# Shaping a nanobody against dTTP/UTP pyrophosphatase

The target is dTTP/UTP pyrophosphatase, an enzyme that hydrolyzes nucleoside triphosphates. The site on it combines a helix bearing both positive and negative charges, a nearby hydrophobic patch and a polar loop.

Target sequence: MLILASNSPRRKKLLEDAGVRFKVVSKPTDETVKERLKPEDYVMHLSLKKANEVFVDYTEDVVVAADTIVVYNGEILGKPVDEDHAFKMLKMLKAERHEVYTGVTIMSKDKQKTFYSVSEVWMKEYSELQILEYIKTGEPLDKAGAYAIQGLGEQLVDHFSGDFFTIVGLPLKQLLTELKTFDY

Starting nanobody sequence: EVQLVESGGGVVQPGRSLRLSCAASGFDIDHQRMHWVRQAPGKGLEWIGNINIIGAADYNPSLKSLVTISRDDSTNTLYLQMNSLRAEDTAIYYCARESPFGVSSSDIESLDYWGKGTLVTVSS

In silico complex, binder last:
């Protein structure tokens, strides 16, 4: 059985849209990282941690976990703590380039694979009114960098480079390729 | 701006084949599940099938032997191949994009953008 160790509706939708059979099992994860890590190591570390926390109860299954961050000027942007913080994040990203990293861990009793993917995103020259209208939708509050490229936040994005699904939160093509070597 | 433009409709004799095209712009066609839906004169909407983000198609069981859905990512174009056409296949044929928020692969209400449709008339 394949288990998605994530409560992300976007990740669930992506696997569903790809025709994959799975179930969702998620546990609260302490995402505190004591060491200063490069972005790629950060997302891989957290994806492994999330997979381990579910796998201990599902040792006969294949567990997939992921972690996604936004990086602007070398700084990791997490989820906004409130609407004011979301406003500040979107104002910071306006007309700028940032990176989106997603780390993925696939774990079974016999095999473990951890990898990452990175894409670049350029934001539009949007107005403060557009930011406020977007925040009112509620969409930004549980998203790294305060936006979702596959949703209402699409209107704030100018273009991107690299894998689209990495920006959404799951590098699906690479994941599906790696999953072929797992028995579930 | 998202746009979907169907083409390839027209008058065709029973028993013949027809290929419809749907040109997409404003998004990459392999980012969401894509659907074909038709509406016969005086009838409701009938789901034909979809193609998922990895290129696998799923079909209305009643039409499965008659249709094939495919996609060309390099031209951003969705296709519907129809074979052994019958008079009852006369309809307006629409392509549609599945909303990123939708949860059902056959739920027409989950389709956020539609083309204007192309008319297929099967007649002697």
């Amino acid at each position: 059985m394949l288990i998605l160790a994530s409560n992300s509706p976007r990740r669930k939708k992506l696997l569903e849209d790809a025709g994959v059979r799975f179930k969702v099992v998620s546990k609260p994860t302490d995402e505190t990282v004591k060491e200063r890590l490069k972005p790629e190591d950060y997302v891989m570390h957290l994806s492994l941690k999330k997979a381990n926390e579910v796998f201990v109860d599902y040792t006969e299954d294949v567990v997939v976990a992921a972690d996604t961050i936004v990086v602007y000027n070398g700084e990791i942007l997490g989820k906004p703590v409130d609407e004011d913080h979301a406003f500040k994040m979107l104002k910071m990203l306006k007309a700028e380039r940032h990176e989106v990293y997603t780390g993925v861990t696939i774990m079974s009793k016999d095999k473990q694979k951890t990898f990452y993917s990175v894409s670049e995103v350029w934001m539009k020259e949007y107005s403060e009114l557009q930011i406020l209208e977007y925040i009112k939708t509620g969409e930004p509050l549980d998203k790294a960098g305060a936006y979702a490229i596959q949703g209402l936040g699409e209107q704030l994005v100018d273009h991107f480079s690299g894998d689209f699904f990495t920006i959404v939160g799951l590098p699906l093509k690479q994941l599906l390729t790696e999953l072929k070597t797992f028995d579930y | 701006e998202v746009q979907l433009v169907e083409s390839g409709g027209g008058v065709v004799q029973p028993g013949r084949s027809l290929r419809l095209s749907c040109a997409a712009s404003g998004f990459d066609i392999d980012h969401q599940r894509m659907h074909w839906v038709r509406q016969a004169p005086g009838k409701g909407l009938e789901w034909i099938g979809n193609i998922n983000i990895i290129g696998a198609a799923d079909y209305n069981p009643s039409l499965k032997s008659l249709v094939t859905i495919s996609r060309d990512d390099s031209t951003n174009t969705l296709y519907l191949q129809m074979n052994s056409l019958r008079a009852e296949d006369t309809a307006i044929y629409y392509c549609a994009r599945e909303s990123p928020f939708g949860v059902s692969s056959s739920d027409i209400e989950s389709l956020d953008y539609w083309g204007k449709g192309t008319l297929v008339t099967v007649s002697s």

Residues are numbered sequentially along each chain, without an antibody scheme. The target's helix carries R10, K13, D17 and A18, its hydrophobic patch includes F164, F165, L172 and L176, and its loop holds Q150 and G151. The binder meets them with its three variable loops, CDR1, CDR2 and CDR3.

Nothing here is measured: the structures and effects on binding are a prediction model's presumably sensible guesses. Each design is built on, and compared with, the best one so far, called the parent. Replacements are always in the binder.

## The three loops across the site

The first design pairs Q32N in CDR1 with I53Y in CDR2. Binder Q32 only grazes target Q150, while I53 nestles against target D17, A18, F165 and L172. The pair comes out far behind in the prediction, with no reliable placement on the target. Tyrosine may be too bulky for the space between helix and patch, though its effect cannot be separated from that of Q32N.

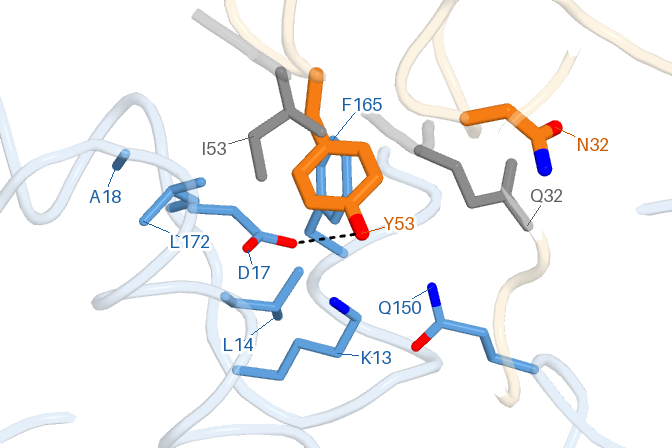
I53Y and Q32N near target D17, A18, Q150, F165 and L172, with old side chains in gray, new ones in orange and target residues in blue. Throughout, dashed lines are the polar contacts of just the one model drawn; only those that persist from model to model count as bonds in the text.

G102N adds a side chain to a CDR3 glycine whose backbone hydrogen-bonds to target K13. This is computed to be unfavorable, and the complex becomes uncertain. The loop may need glycine's small size or flexibility to present that backbone.

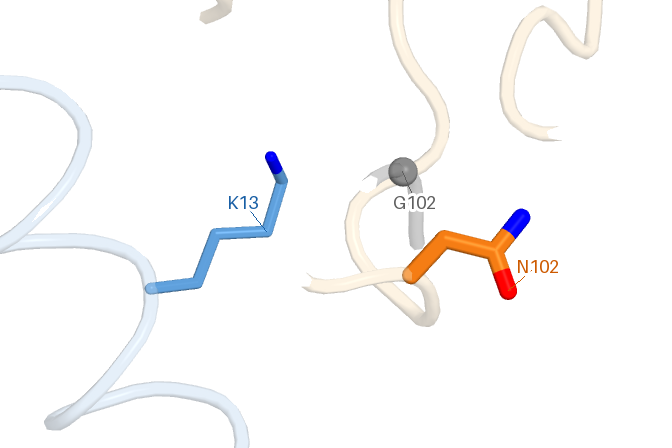
G102N beside target K13.

Also in CDR3, P100M and F101D replace a proline resting on target Q150 and a ring lying against target R10 and G151. Together they are predicted to diminish binding. No trustworthy arrangement emerges, so the cost could lie in losing the proline's rigidity, the ring's packing or both.

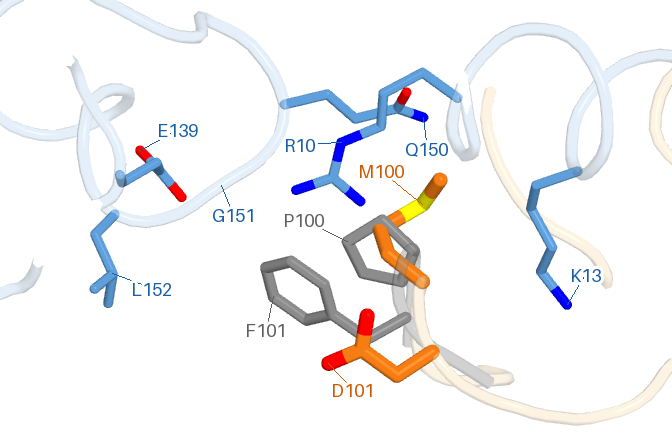
P100M and F101D with target R10, K13, E139, Q150 and G151.

D30W puts tryptophan in CDR1, where aspartate brushes target F165 and K173. It is computed to be strongly unfavorable, leaving the binder without a convincing position. Such faint original contacts explain little, but the large ring may not fit at this edge.

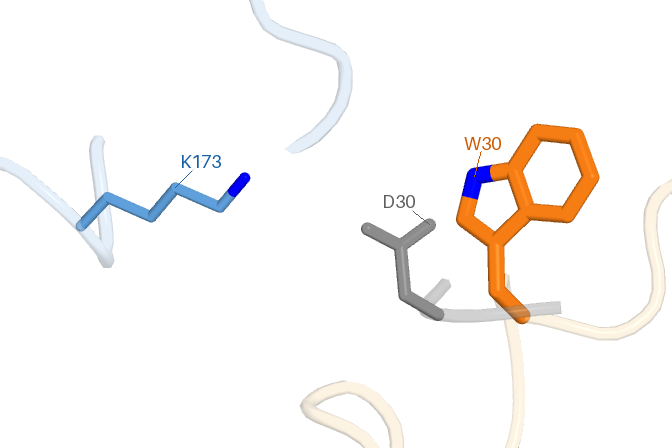
D30W near target K173.

## Facing the charged helix

R33V replaces a CDR1 arginine that packs against target D17, forms a salt bridge with it, and hydrogen-bonds to the backbone of target E16 and D17. The design comes out ahead in the prediction and becomes the parent. Valine keeps only the packing against D17, so the contacts alone do not explain the gain. Perhaps a compact side chain avoids the cost of immobilizing a long, charged one and stripping away its water.

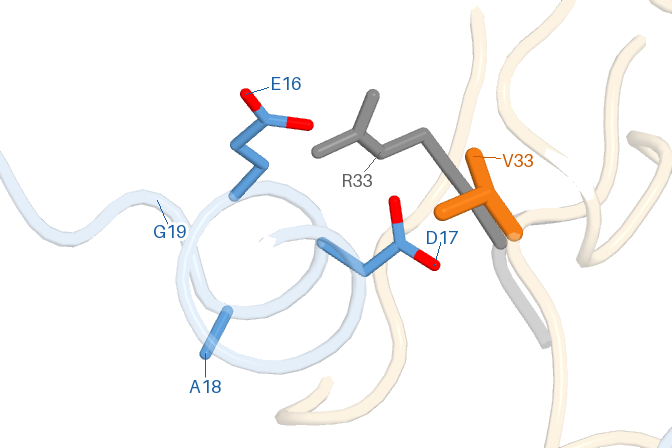
R33V opposite target E16, D17, A18 and G19.

V33D and F101H alter that valine, next to target D17, and the CDR3 phenylalanine, which in this parent leans on target G151. Predicted binding diminishes sharply, and the model cannot place the binder with confidence. Repulsion between the new aspartate and target D17 is plausible, although the histidine may contribute.

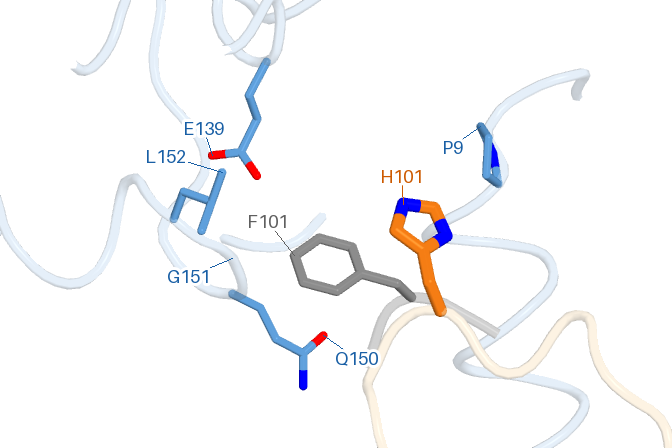
F101H, laid onto the earlier design's pose, near target P9, E139, Q150 and G151.

## The CDR1 rim and the CDR2 contact

G26L enlarges a CDR1 residue that just reaches target E154. The prediction is essentially unchanged, and the parent stays. Leucine makes the same glancing contact, suggesting that this position is too peripheral for added hydrophobic surface to help.

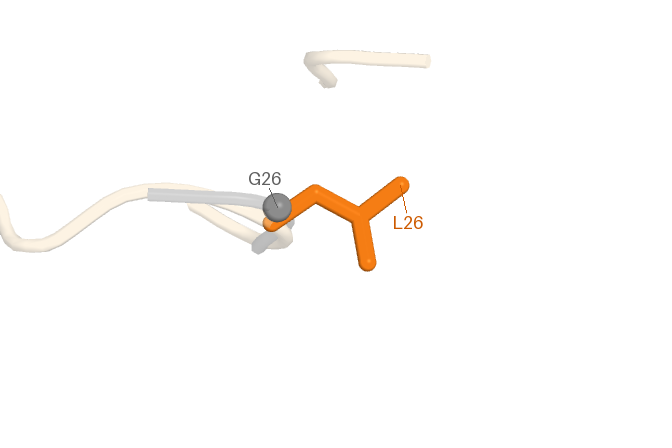
G26L, with no target residue close enough to draw.

D30S removes the charge from the aspartate skimming target F165 and K173. It comes out about level in the prediction and is not kept. Serine still brushes F165, while binder H31 loses its packing against target F160. Neither that contact nor the charge seems essential.

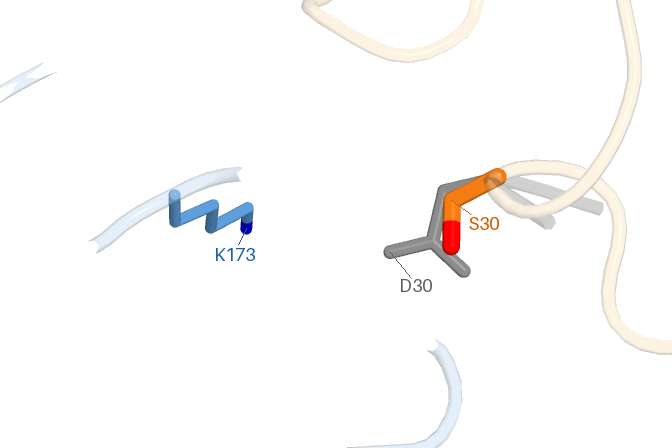
D30S near target K173.

In CDR2, N52Y replaces an asparagine that sits against target D17 and A18 and hydrogen-bonds to the backbone of D17. The replacement is computed to be unfavorable. Tyrosine spreads over target D17, A18 and G19 but lacks the hydrogen bond. Binder I53 loses contact with target A18, and binder H31 with target F160, although binder D30 gains a salt bridge to target K173. The ring probably nudges the binder out of its close fit.

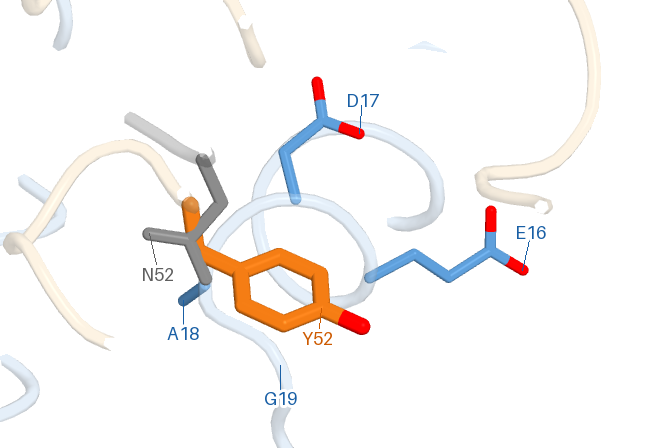
N52Y alongside target E16, D17, A18 and G19.

Q32Y places a ring in CDR1 where glutamine makes only light contact with target Q150. It is predicted to boost binding and is carried forward with V33. The tyrosine packs against Q150, and binder H31 trades its contact with target F160 for one with F165. A broad ring likely fills space that the glutamine leaves open.

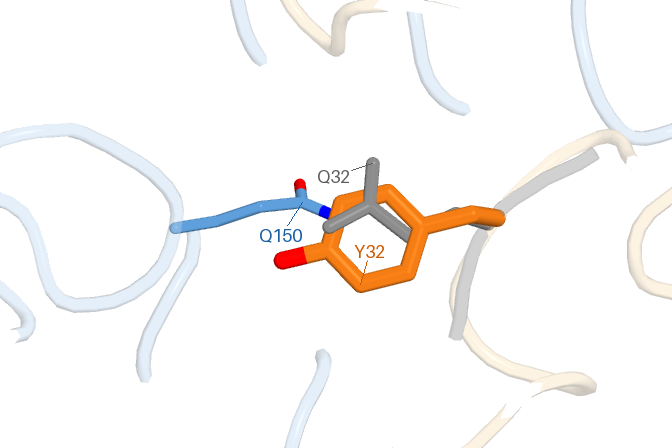
Q32Y beside target Q150.

N52D gives a negative charge to the CDR2 asparagine, which in this parent rests against target D17. The design falls behind in the prediction. Aspartate only skims target D17, A18 and G19. Since its shape is nearly that of asparagine, repulsion from D17 is a reasonable explanation.

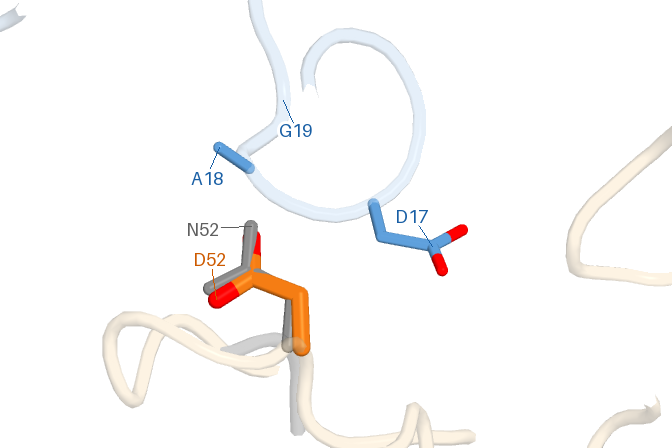
N52D with target D17, A18 and G19.

N52K puts a positive charge at the same contact with target D17. It is computed to be highly unfavorable. Lysine lies against target G19 instead of pairing with D17, and binder I53 loses its backbone hydrogen bond to D17 and its packing against target A18 and L172. Taken together, the replacements at position 52 suggest a need for a small, neutral residue that leaves its neighbor seated.

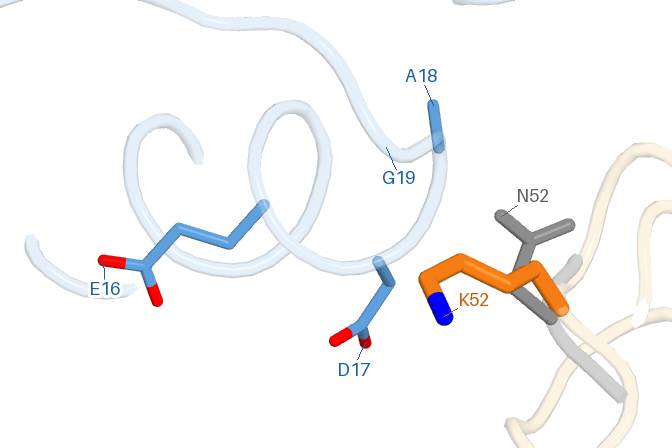
N52K with target E16, D17, A18 and G19.

## Around target R10 and the hydrophobic edge

P100D replaces the CDR3 proline, which now packs against target Q150 and makes a backbone hydrogen bond to target R10. It is predicted to diminish binding. Yet aspartate keeps the packing, forms a salt bridge with R10 and hydrogen-bonds to the backbone of target G151. These contacts do not account for the loss, which may reflect proline's role in holding the loop's shape.

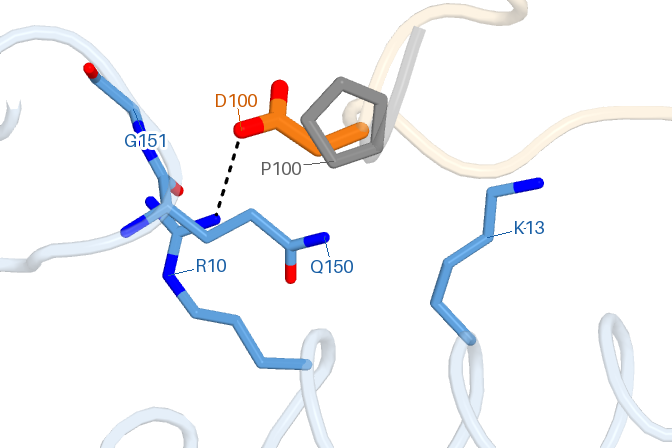
P100D among target R10, K13, Q150 and G151.

I54V trims a CDR2 side chain touching target A18, while F101D replaces the ring against target R10 and G151. The combination is computed to be favorable, and both replacements enter the parent. Valine retains the A18 contact, and aspartate forms a salt bridge with R10 despite lying near the negative target E139. That bridge may help, but neither replacement is tested alone. F101D also appears in the unfavorable pairing with P100M, so its partner or the surrounding sequence seems to matter.

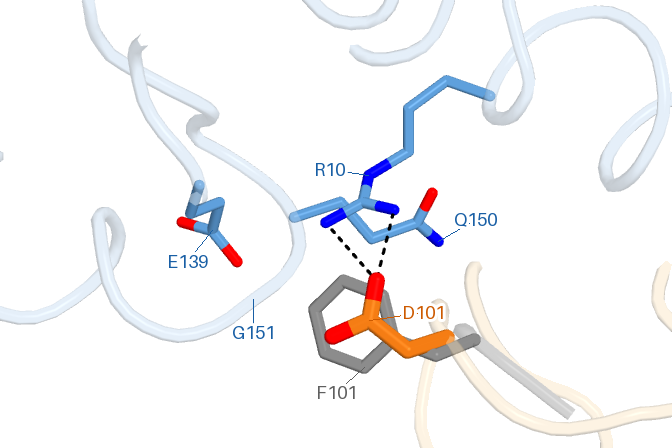
F101D with target R10, E139, Q150 and G151.

G26S and D30E change CDR1 residues that lightly touch target E154 and F165, respectively. Predicted binding hardly moves, so the parent is retained. Serine has no consistent target contact and glutamate still grazes F165, fitting a rim that tolerates modest changes.

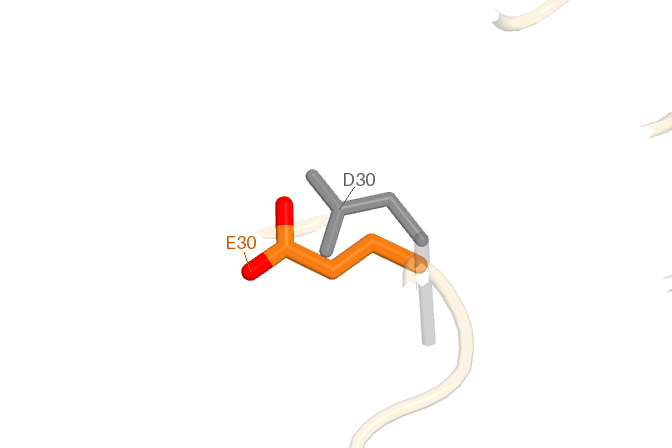
D30E, with no target residue near enough to show.

V54Y and D101S replace the valine against target A18 and the aspartate paired with target R10. This design comes out far behind in the prediction, with no dependable model of the complex. Crowding by tyrosine, loss of the salt bridge or both could be responsible.

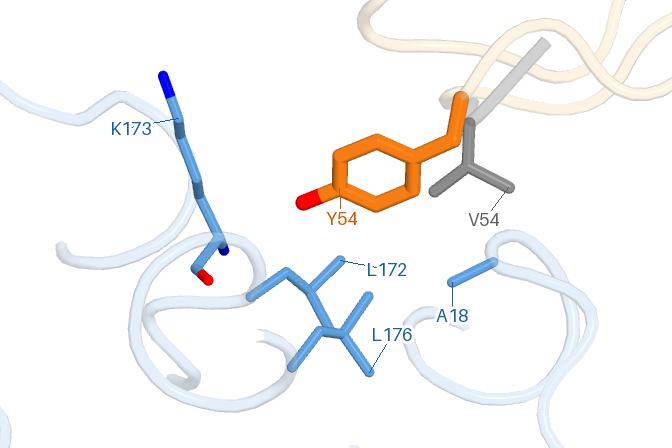
V54Y near target A18, L172, K173 and L176.

## The interface as a whole

The best design carries Q32Y, R33V, I54V and F101D. It comes out far ahead of the start in the prediction, and its modelled interface is moderately confident.

Final sequence: EVQLVESGGGVVQPGRSLRLSCAASGFDIDHYVMHWVRQAPGKGLEWIGNINIVGAADYNPSLKSLVTISRDDSTNTLYLQMNSLRAEDTAIYYCARESPDGVSSSDIESLDYWGKGTLVTVSS

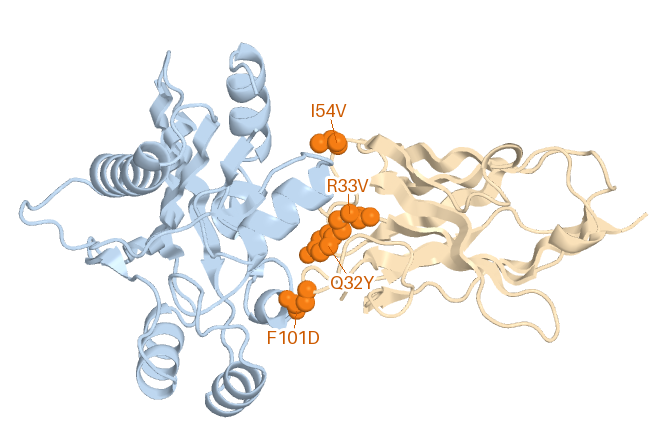
The final complex, with the target in pale blue, the binder in pale orange and side chains that differ from the start as orange spheres.

The predictions favor compact binder residues around target D17 and A18: valine at 33, neutral asparagine at 52 to hydrogen-bond to the target backbone, and aliphatic side chains at 53 and 54. Binder I53 links that helix to target F165 and L172, while binder H31 covers target F164 and F165 and makes a backbone hydrogen bond to target Q150. An aromatic ring at binder position 32 and proline at 100 also suit Q150, and glycine is preferred at 102.

Charges in the favored design have opposite partners, with binder R97, E98 and D101 meeting target E154, K13 and R10, respectively. Binder positions 26 and 30 offer some freedom but no predicted gain. The predictions argue against charge or bulk at 52, tryptophan at 30 and replacing P100, even for an added salt bridge. Less certainly, since the evidence comes from paired replacements, they also discourage aspartate at 33 and tyrosine at 53 or 54.